A methionine on a helix of the target, with acidic residues to one side and a leucine to the other, marked the middle of the binding site. The target was a cyclic-phosphate processing Receiver domain-containing protein from Bacillales, and the binder was a helical minibinder of 68 residues. All structures and binding effects described here were computed, not measured.

Target sequence: MIHLYLDDYRRCPKGFKLARNADECLMALQLEEVDILSLDYDLGPSGVTGRDVVTQMINQGLFPREVYLHTSSMCGKKEMYELLYQHKPEYMILHNGPMPAKVAERIAEEYEGV

Starting binder: SRRKRRIIARLTPAISNLDDALLREAARAGREVGGEGGERLYRRLADEISRRRSNMYFSALRAVRALN

Modelled complex:
């Protein structure tokens, strides 16, 4: 089981795997059990966004246990949140914002203690 | 498939352990240098290790994904 952070430029939180593009994120979702997924909207100049990742998550039934949205794009955040809220399974916890510092600290401590 | 997931379950922690060993040695090197110079050395090494960590992990996943 892994924690996954989708971002093309930010530093990855400790205890997370960094997916730098949509293909990497979706491949990890297909092949691993993902606990926390934190999504960005803007993924660089290709034009592919976090919304495209969310669309493929829904189409393929790829849902982690818990989702955060760490994007600075207010419109992108709204689009991803609304799509996920409408289609997510009951078990998936969805947040309309980034991981709180306490959550990131807990994951970092768990990673170090193992 | 179940086989692919099993292989990845063994590979993922092994890759993470290698990266952690590199980060511990980077921290040791930074402490040996000391001061602001040591902190800059650690930061540069840690950033490089983090970038390579992602590449190694996803290269492994691509290889497993390609199995019949």

Each mutant was made from, and compared with, the best design so far, called the template.

## Mutant 1: Ile8 to Ala

Ile8, on the binder's first helix, lay against target Leu31 and Glu32. In terms of predicted binding, its replacement by Ala was neither a gain nor a loss. Ala8 hardly reached either residue, and binder Thr12 lost its hydrogen bond to Glu32, while binder Arg5 settled against Leu31, perhaps compensating. Ile8 stayed.

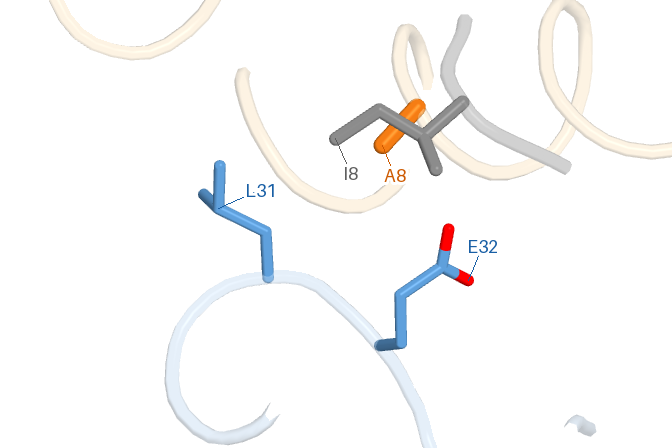
Ile8 to Ala beside target Leu31 and Glu32, with the old side chain gray, the new one orange and target residues blue. Each close-up shows one of several predicted models, with close polar atoms joined by dashes; the description keeps to bonds found in a majority of the models.

## Mutant 2: Phe58 to Leu

Phe58, on the second helix, covered target Leu18, Ala19, Glu24, Met27 and Ala28. For this binder, Phe58 to Leu was predicted to help binding greatly, and the mutant became the template. Leu58 touched only Glu24. Binder Arg5 gained contact with target Leu31, and binder Ser54 lost its hydrogen bond to the Leu18 backbone. These contacts did not explain the gain, though the ring may have been too bulky to fit comfortably.

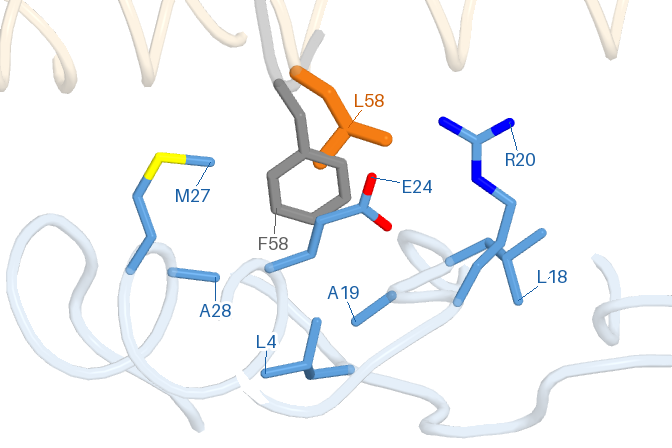
Phe58 to Leu among target Leu18, Glu24, Met27 and Ala28.

## Mutant 3: Arg65 to His

Arg65, late in the second helix, formed a salt bridge with target Asp23 and leaned on Met27. On this prediction, Arg65 to His would make binding much weaker. His65 touched target Met27 and Leu31 and hydrogen-bonded to Gln30, but the shorter, mostly neutral side chain gave up the salt bridge, which probably mattered more. Arg65 was retained.

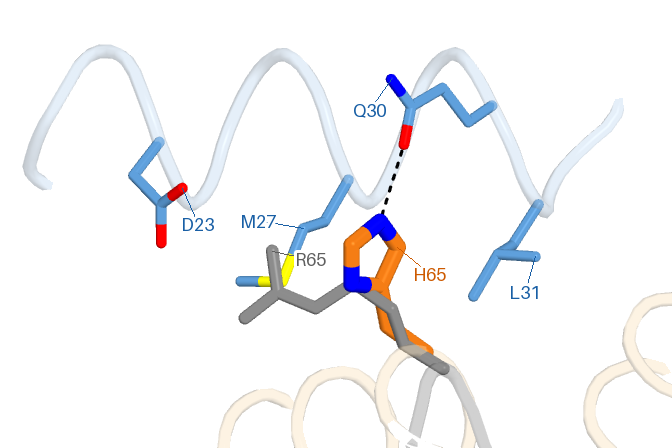
Arg65 to His near target Asp23, Met27, Gln30 and Leu31.

## Mutant 4: Arg5 to Trp and Arg65 to Tyr

On the first helix, Arg5 hydrogen-bonded to the target's Gln30 backbone, touched Leu31 and paired with Glu33, while binder Arg65 held target Asp23 and Met27. The Trp5 and Tyr65 form of the binder was predicted to grip far less tightly and was dropped. No reliable bound arrangement emerged. Losing the salt bridges was a plausible cause, but neither replacement could be blamed individually.

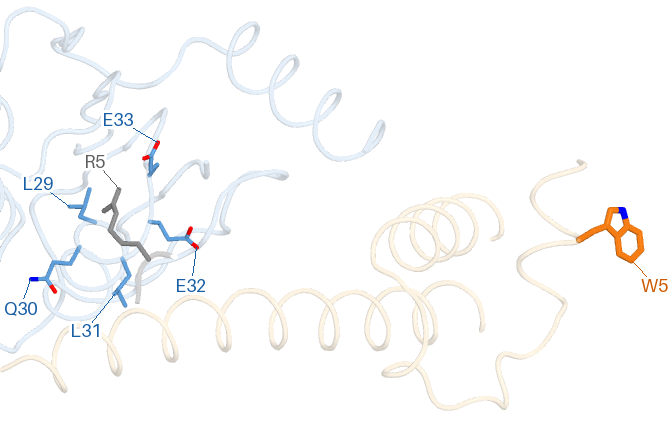
Arg5 to Trp, laid onto the template's pose near target Gln30, Leu31 and Glu33.

## Mutant 5: Thr12 to Ser and Ser16 to Arg

Thr12 and Ser16, on the first helix, hydrogen-bonded to target Glu32 and Lys17, respectively. In terms of computed binding, these replacements were a step backward from the template, and neither was kept. Ser12 bonded to Lys17 instead, while Arg16 reached target Tyr111 and Val114 and bonded to the Tyr111 backbone. The original polar pairings may have fitted better, though the two effects were not separated.

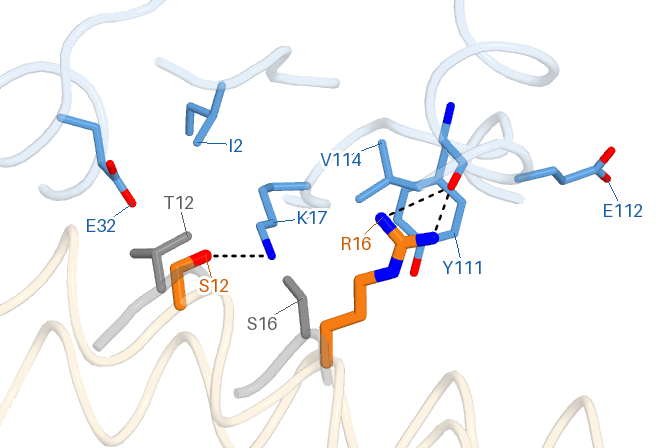
Thr12 to Ser and Ser16 to Arg with target Lys17, Glu32, Tyr111 and Val114.

## Mutant 6: Ile8 to Trp

Binder Ile8 rested on target Leu31 and Glu32. Replacing it with Trp was predicted to hinder binding severely, so the template stood. The mutant could not be placed with confidence. Since Ala had been tolerated, the likely problem was a lack of room for the large indole ring.

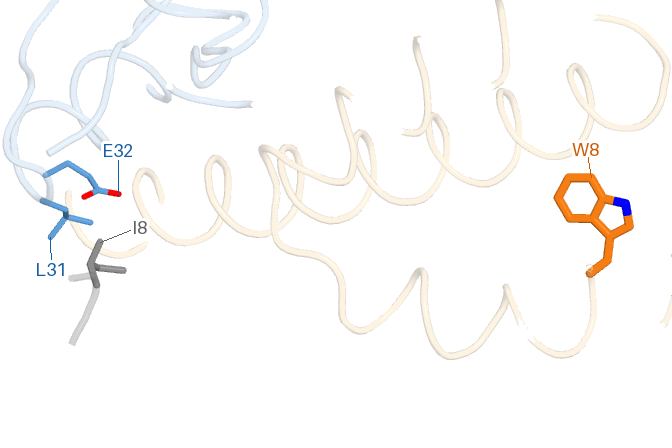
Ile8 to Trp, laid onto the template's pose beside target Leu31 and Glu32.

## Mutant 7: Asp20 to Arg

Asp20, on the first helix, had no consistent partner on the target. On this prediction, Asp20 to Arg would make binding stronger, and it was carried forward. Binder Arg20 lay against target Tyr111 and Val114, probably helped by its longer reach. Tyr111 also gained contact with binder Ser16 and a hydrogen bond with binder Asp19, while binder Arg53 moved its hydrogen bond from Tyr111 to the target's Phe16 backbone.

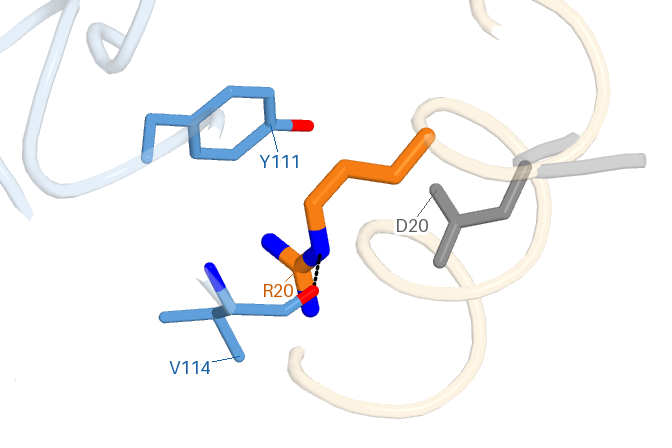
Asp20 to Arg near target Tyr111 and Val114, with the old binder laid onto the new pose.

## Mutant 8: Tyr57 to Trp

Tyr57, on the second helix, touched target Lys17 and Glu32 and hydrogen-bonded to the latter. The Trp57 form was modelled as gripping about as tightly, so the template was unchanged. Trp57 kept that bond and lay against target Ile2, Lys17 and Ala28, while binder Asn55 lost a hydrogen bond to target Arg20. Either aromatic hydrogen-bond donor apparently served.

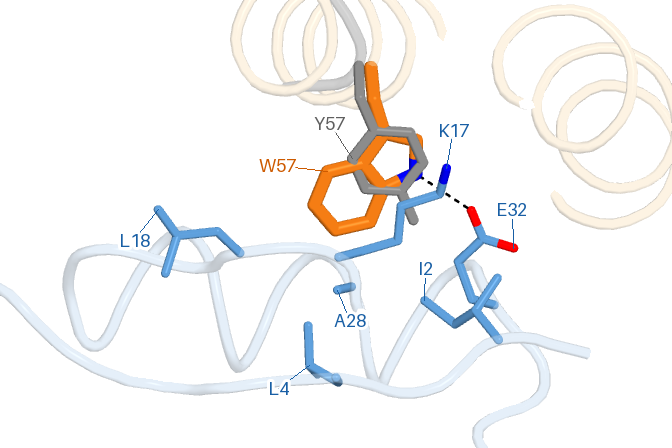
Tyr57 to Trp among target Ile2, Lys17, Ala28 and Glu32.

## Mutant 9: Ser54 to Asn and Tyr57 to Trp

Ser54, on the second helix, only grazed target Leu18, and binder Tyr57 sat against target Lys17 and Glu32. In terms of predicted binding, the paired replacements were an improvement, and both entered the template. Asn54 packed against Leu18 and hydrogen-bonded to its backbone, and Trp57 repeated its earlier contacts, although binder Ser16, Asp19 and Arg20 lost hold of target Tyr111. Because Trp57 alone had been neutral, the longer amide of Asn54 probably supplied the gain, at least alongside Trp.

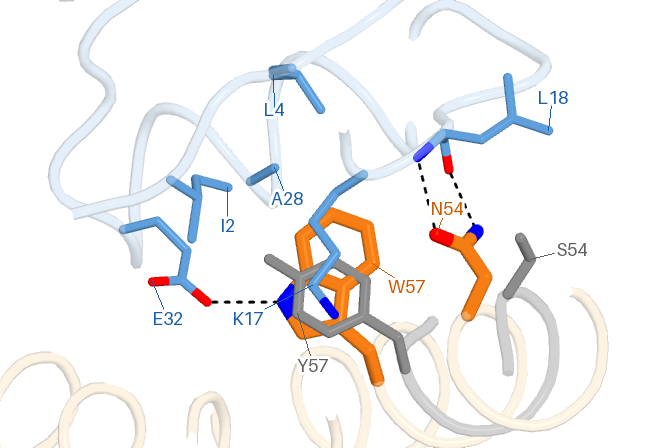
Ser54 to Asn and Tyr57 to Trp with target Ile2, Lys17, Leu18, Ala28 and Glu32.

## Mutant 10: Leu58 to Gly

Binder Leu58 touched target Glu24. For this binder, Leu58 to Gly was computed to hinder binding badly, and Leu stayed. No dependable complex was obtained. Gly removed the side chain and probably loosened the helix, suggesting a limit to the benefit of shrinking this position.

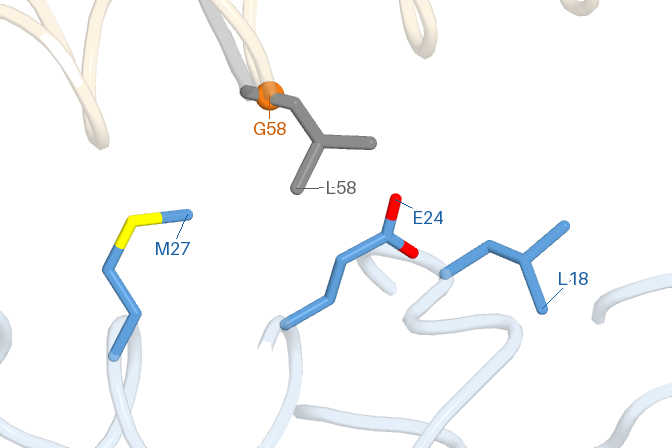
Leu58 to Gly, laid onto the template's pose near target Leu18, Glu24 and Met27.

## Mutant 11: Trp57 to Asp

Binder Trp57 covered target Ile2, Lys17 and Ala28 and hydrogen-bonded to Glu32. On this prediction, Trp57 to Asp would make binding far weaker. The mutant had no trustworthy placement and was set aside. Asp presumably sacrificed the aromatic packing and brought a negative charge close to Glu32.

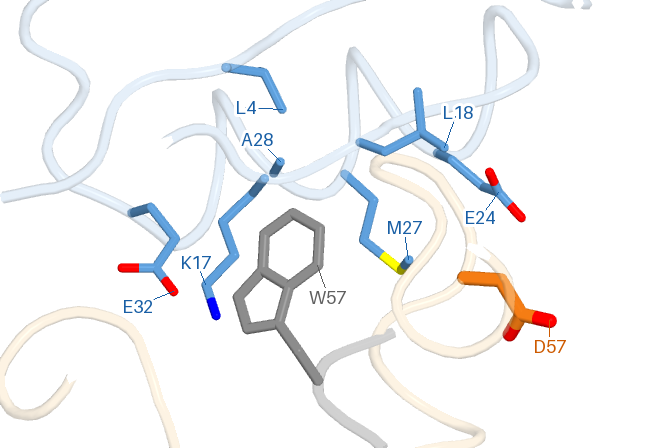
Trp57 to Asp, laid onto the template's pose near target Lys17, Ala28 and Glu32.

## Mutant 12: Leu61 to Phe

Leu61, on the second helix, sat on the nonpolar patch of target Met27, Ala28 and Leu31. The Phe61 form was expected to grip much less tightly and was not kept. Phe61 touched the same patch plus Glu32, but hydrogen bonds from binder Trp57 to target Glu32 and from binder Ser16 to target Lys17 disappeared. The bulky ring may have disturbed these pairings.

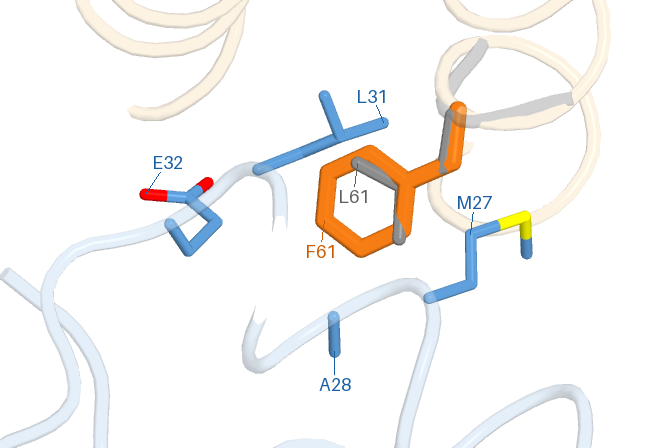
Leu61 to Phe against target Met27, Ala28, Leu31 and Glu32.

## Mutant 13: Asp47 to Glu

Asp47, on the second helix, formed a salt bridge with target Arg11. In terms of modelled binding, Asp47 to Glu was neither a gain nor a loss. Glu47 made the same bridge, so the extra length seemed unimportant. The template kept Asp.

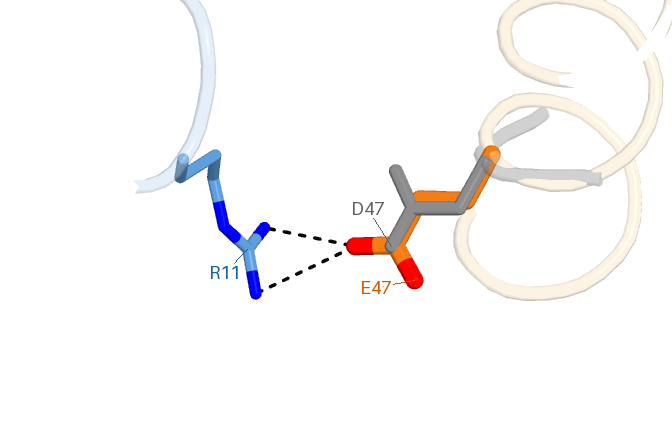
Asp47 to Glu beside target Arg11.

## Mutant 14: Leu58 to Pro

Leu58 met target Glu24 from within the binder's second helix. Its replacement by Pro was predicted to hinder binding greatly and was discarded. How the mutant would sit remained unresolved. Pro lacks the backbone hydrogen-bond donor that a helix uses, so it probably distorted this central stretch.

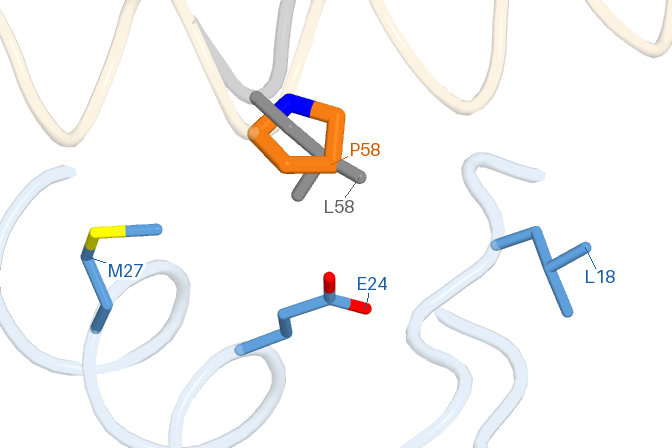
Leu58 to Pro, laid onto the template's pose near target Leu18, Glu24 and Met27.

## Mutant 15: Arg53 to Ala

Arg53, on the second helix, hydrogen-bonded to target Tyr111 in this template. On this prediction, Arg53 to Ala would make binding stronger, and the mutant became the template. Ala53 made no lasting contact, but binder Ser16 and Asp19 now lay against Tyr111, with Asp19 also hydrogen-bonding to it. Removing the long side chain may have opened the tyrosine to the first helix.

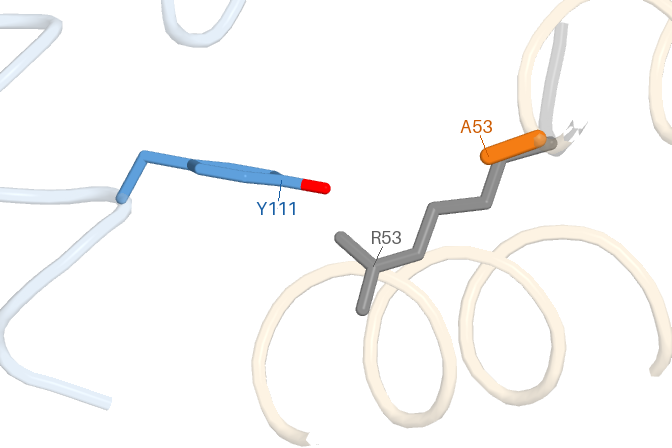
Arg53 to Ala near target Tyr111.

## Mutant 16: Ile8 to Val and Asp47 to Glu

Binder Ile8 touched target Leu31 and Glu32, and binder Asp47 paired with target Arg11. The Val8 and Glu47 form was predicted to grip about as tightly and was not adopted. Val8 preserved the packing, whereas Glu47 had no steady partner and binder Tyr42 lost its hydrogen bond to target Lys14. Those polar links apparently contributed little.

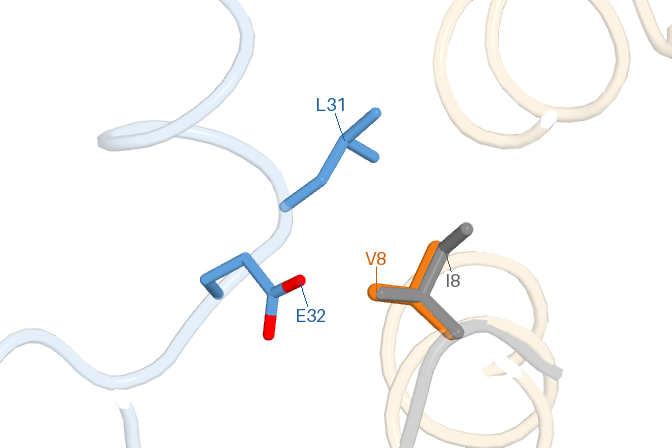
Ile8 to Val beside target Leu31 and Glu32.

## Mutant 17: Leu61 to His

Binder Leu61 rested on target Met27, Ala28 and Leu31. In terms of predicted binding, Leu61 to His came out level with the template, which kept Leu. His61 touched target Met27, Leu31 and Glu32 and hydrogen-bonded to Glu32. Its smaller, polar ring may have suited that acidic neighbor where Phe had not.

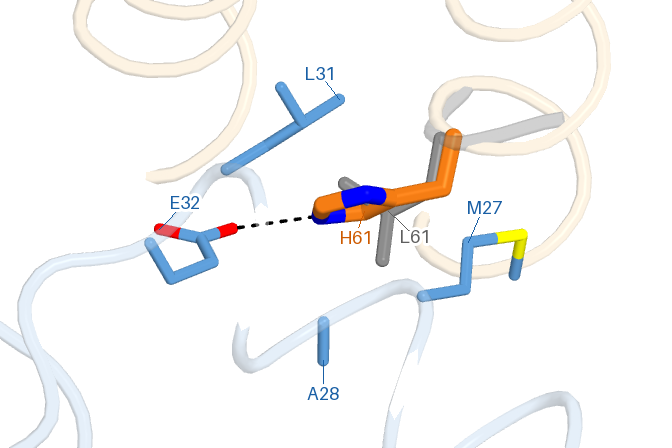
Leu61 to His among target Met27, Ala28, Leu31 and Glu32.

## Mutant 18: Arg43 to Glu

Arg43, on the second helix, had no persistent target contact. For this binder, Arg43 to Glu was computed to be binding-neutral, and Arg stayed. Glu43 also found no partner, which probably explained why reversing the charge mattered so little. Binder Tyr42 again lost its bond to target Lys14 without evident cost.

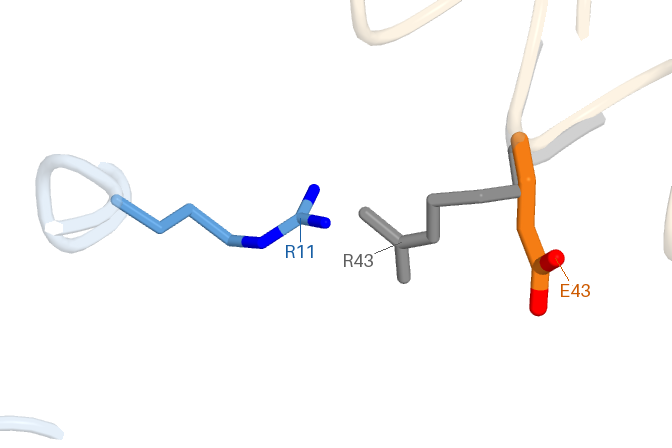
Arg43 to Glu with target Arg11.

## The final template

The best design was mutant 15, which carried Asp20 to Arg, Arg53 to Ala, Ser54 to Asn, Tyr57 to Trp and Phe58 to Leu. It was predicted to bind far better than the start, with a confidently modelled interface.

Final binder: SRRKRRIIARLTPAISNLDRALLREAARAGREVGGEGGERLYRRLADEISRRANNMWLSALRAVRALN

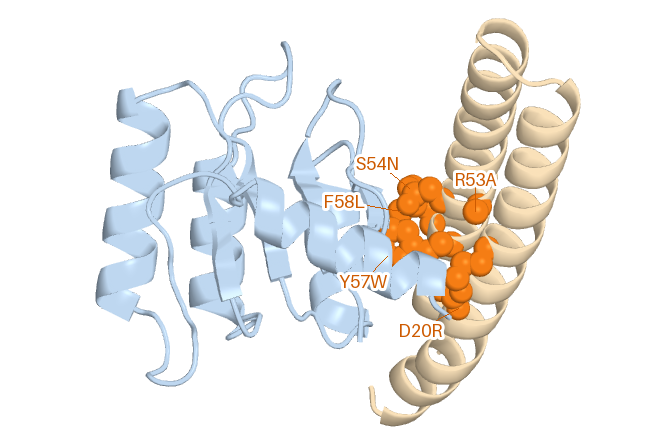
The whole final complex, with the target pale blue, the binder pale orange and side chains that differ from the start as orange spheres.

The predictions favored a second helix fitted closely to the surface around target Met27. That meant Leu at binder position 58, Leu or His at 61, an aromatic donor at 57 for target Glu32, Asn at 54 for the target's Leu18 backbone, and Arg at 65 for target Asp23. Binder Arg62 paired with target Glu24 but was never varied. Around target Tyr111, they favored Arg at binder position 20 and a small Ala at 53, while binder Thr12 and Ser16 supplied hydrogen bonds to target Glu32 and Lys17.

Binder position 8 tolerated Ala, Val or Ile, 47 took either acid, and 43 took either charge. The predictions disfavored Trp at 8, Phe at 58 or 61, Gly or Pro at 58, Asp at 57, and giving up the salt bridge at 65.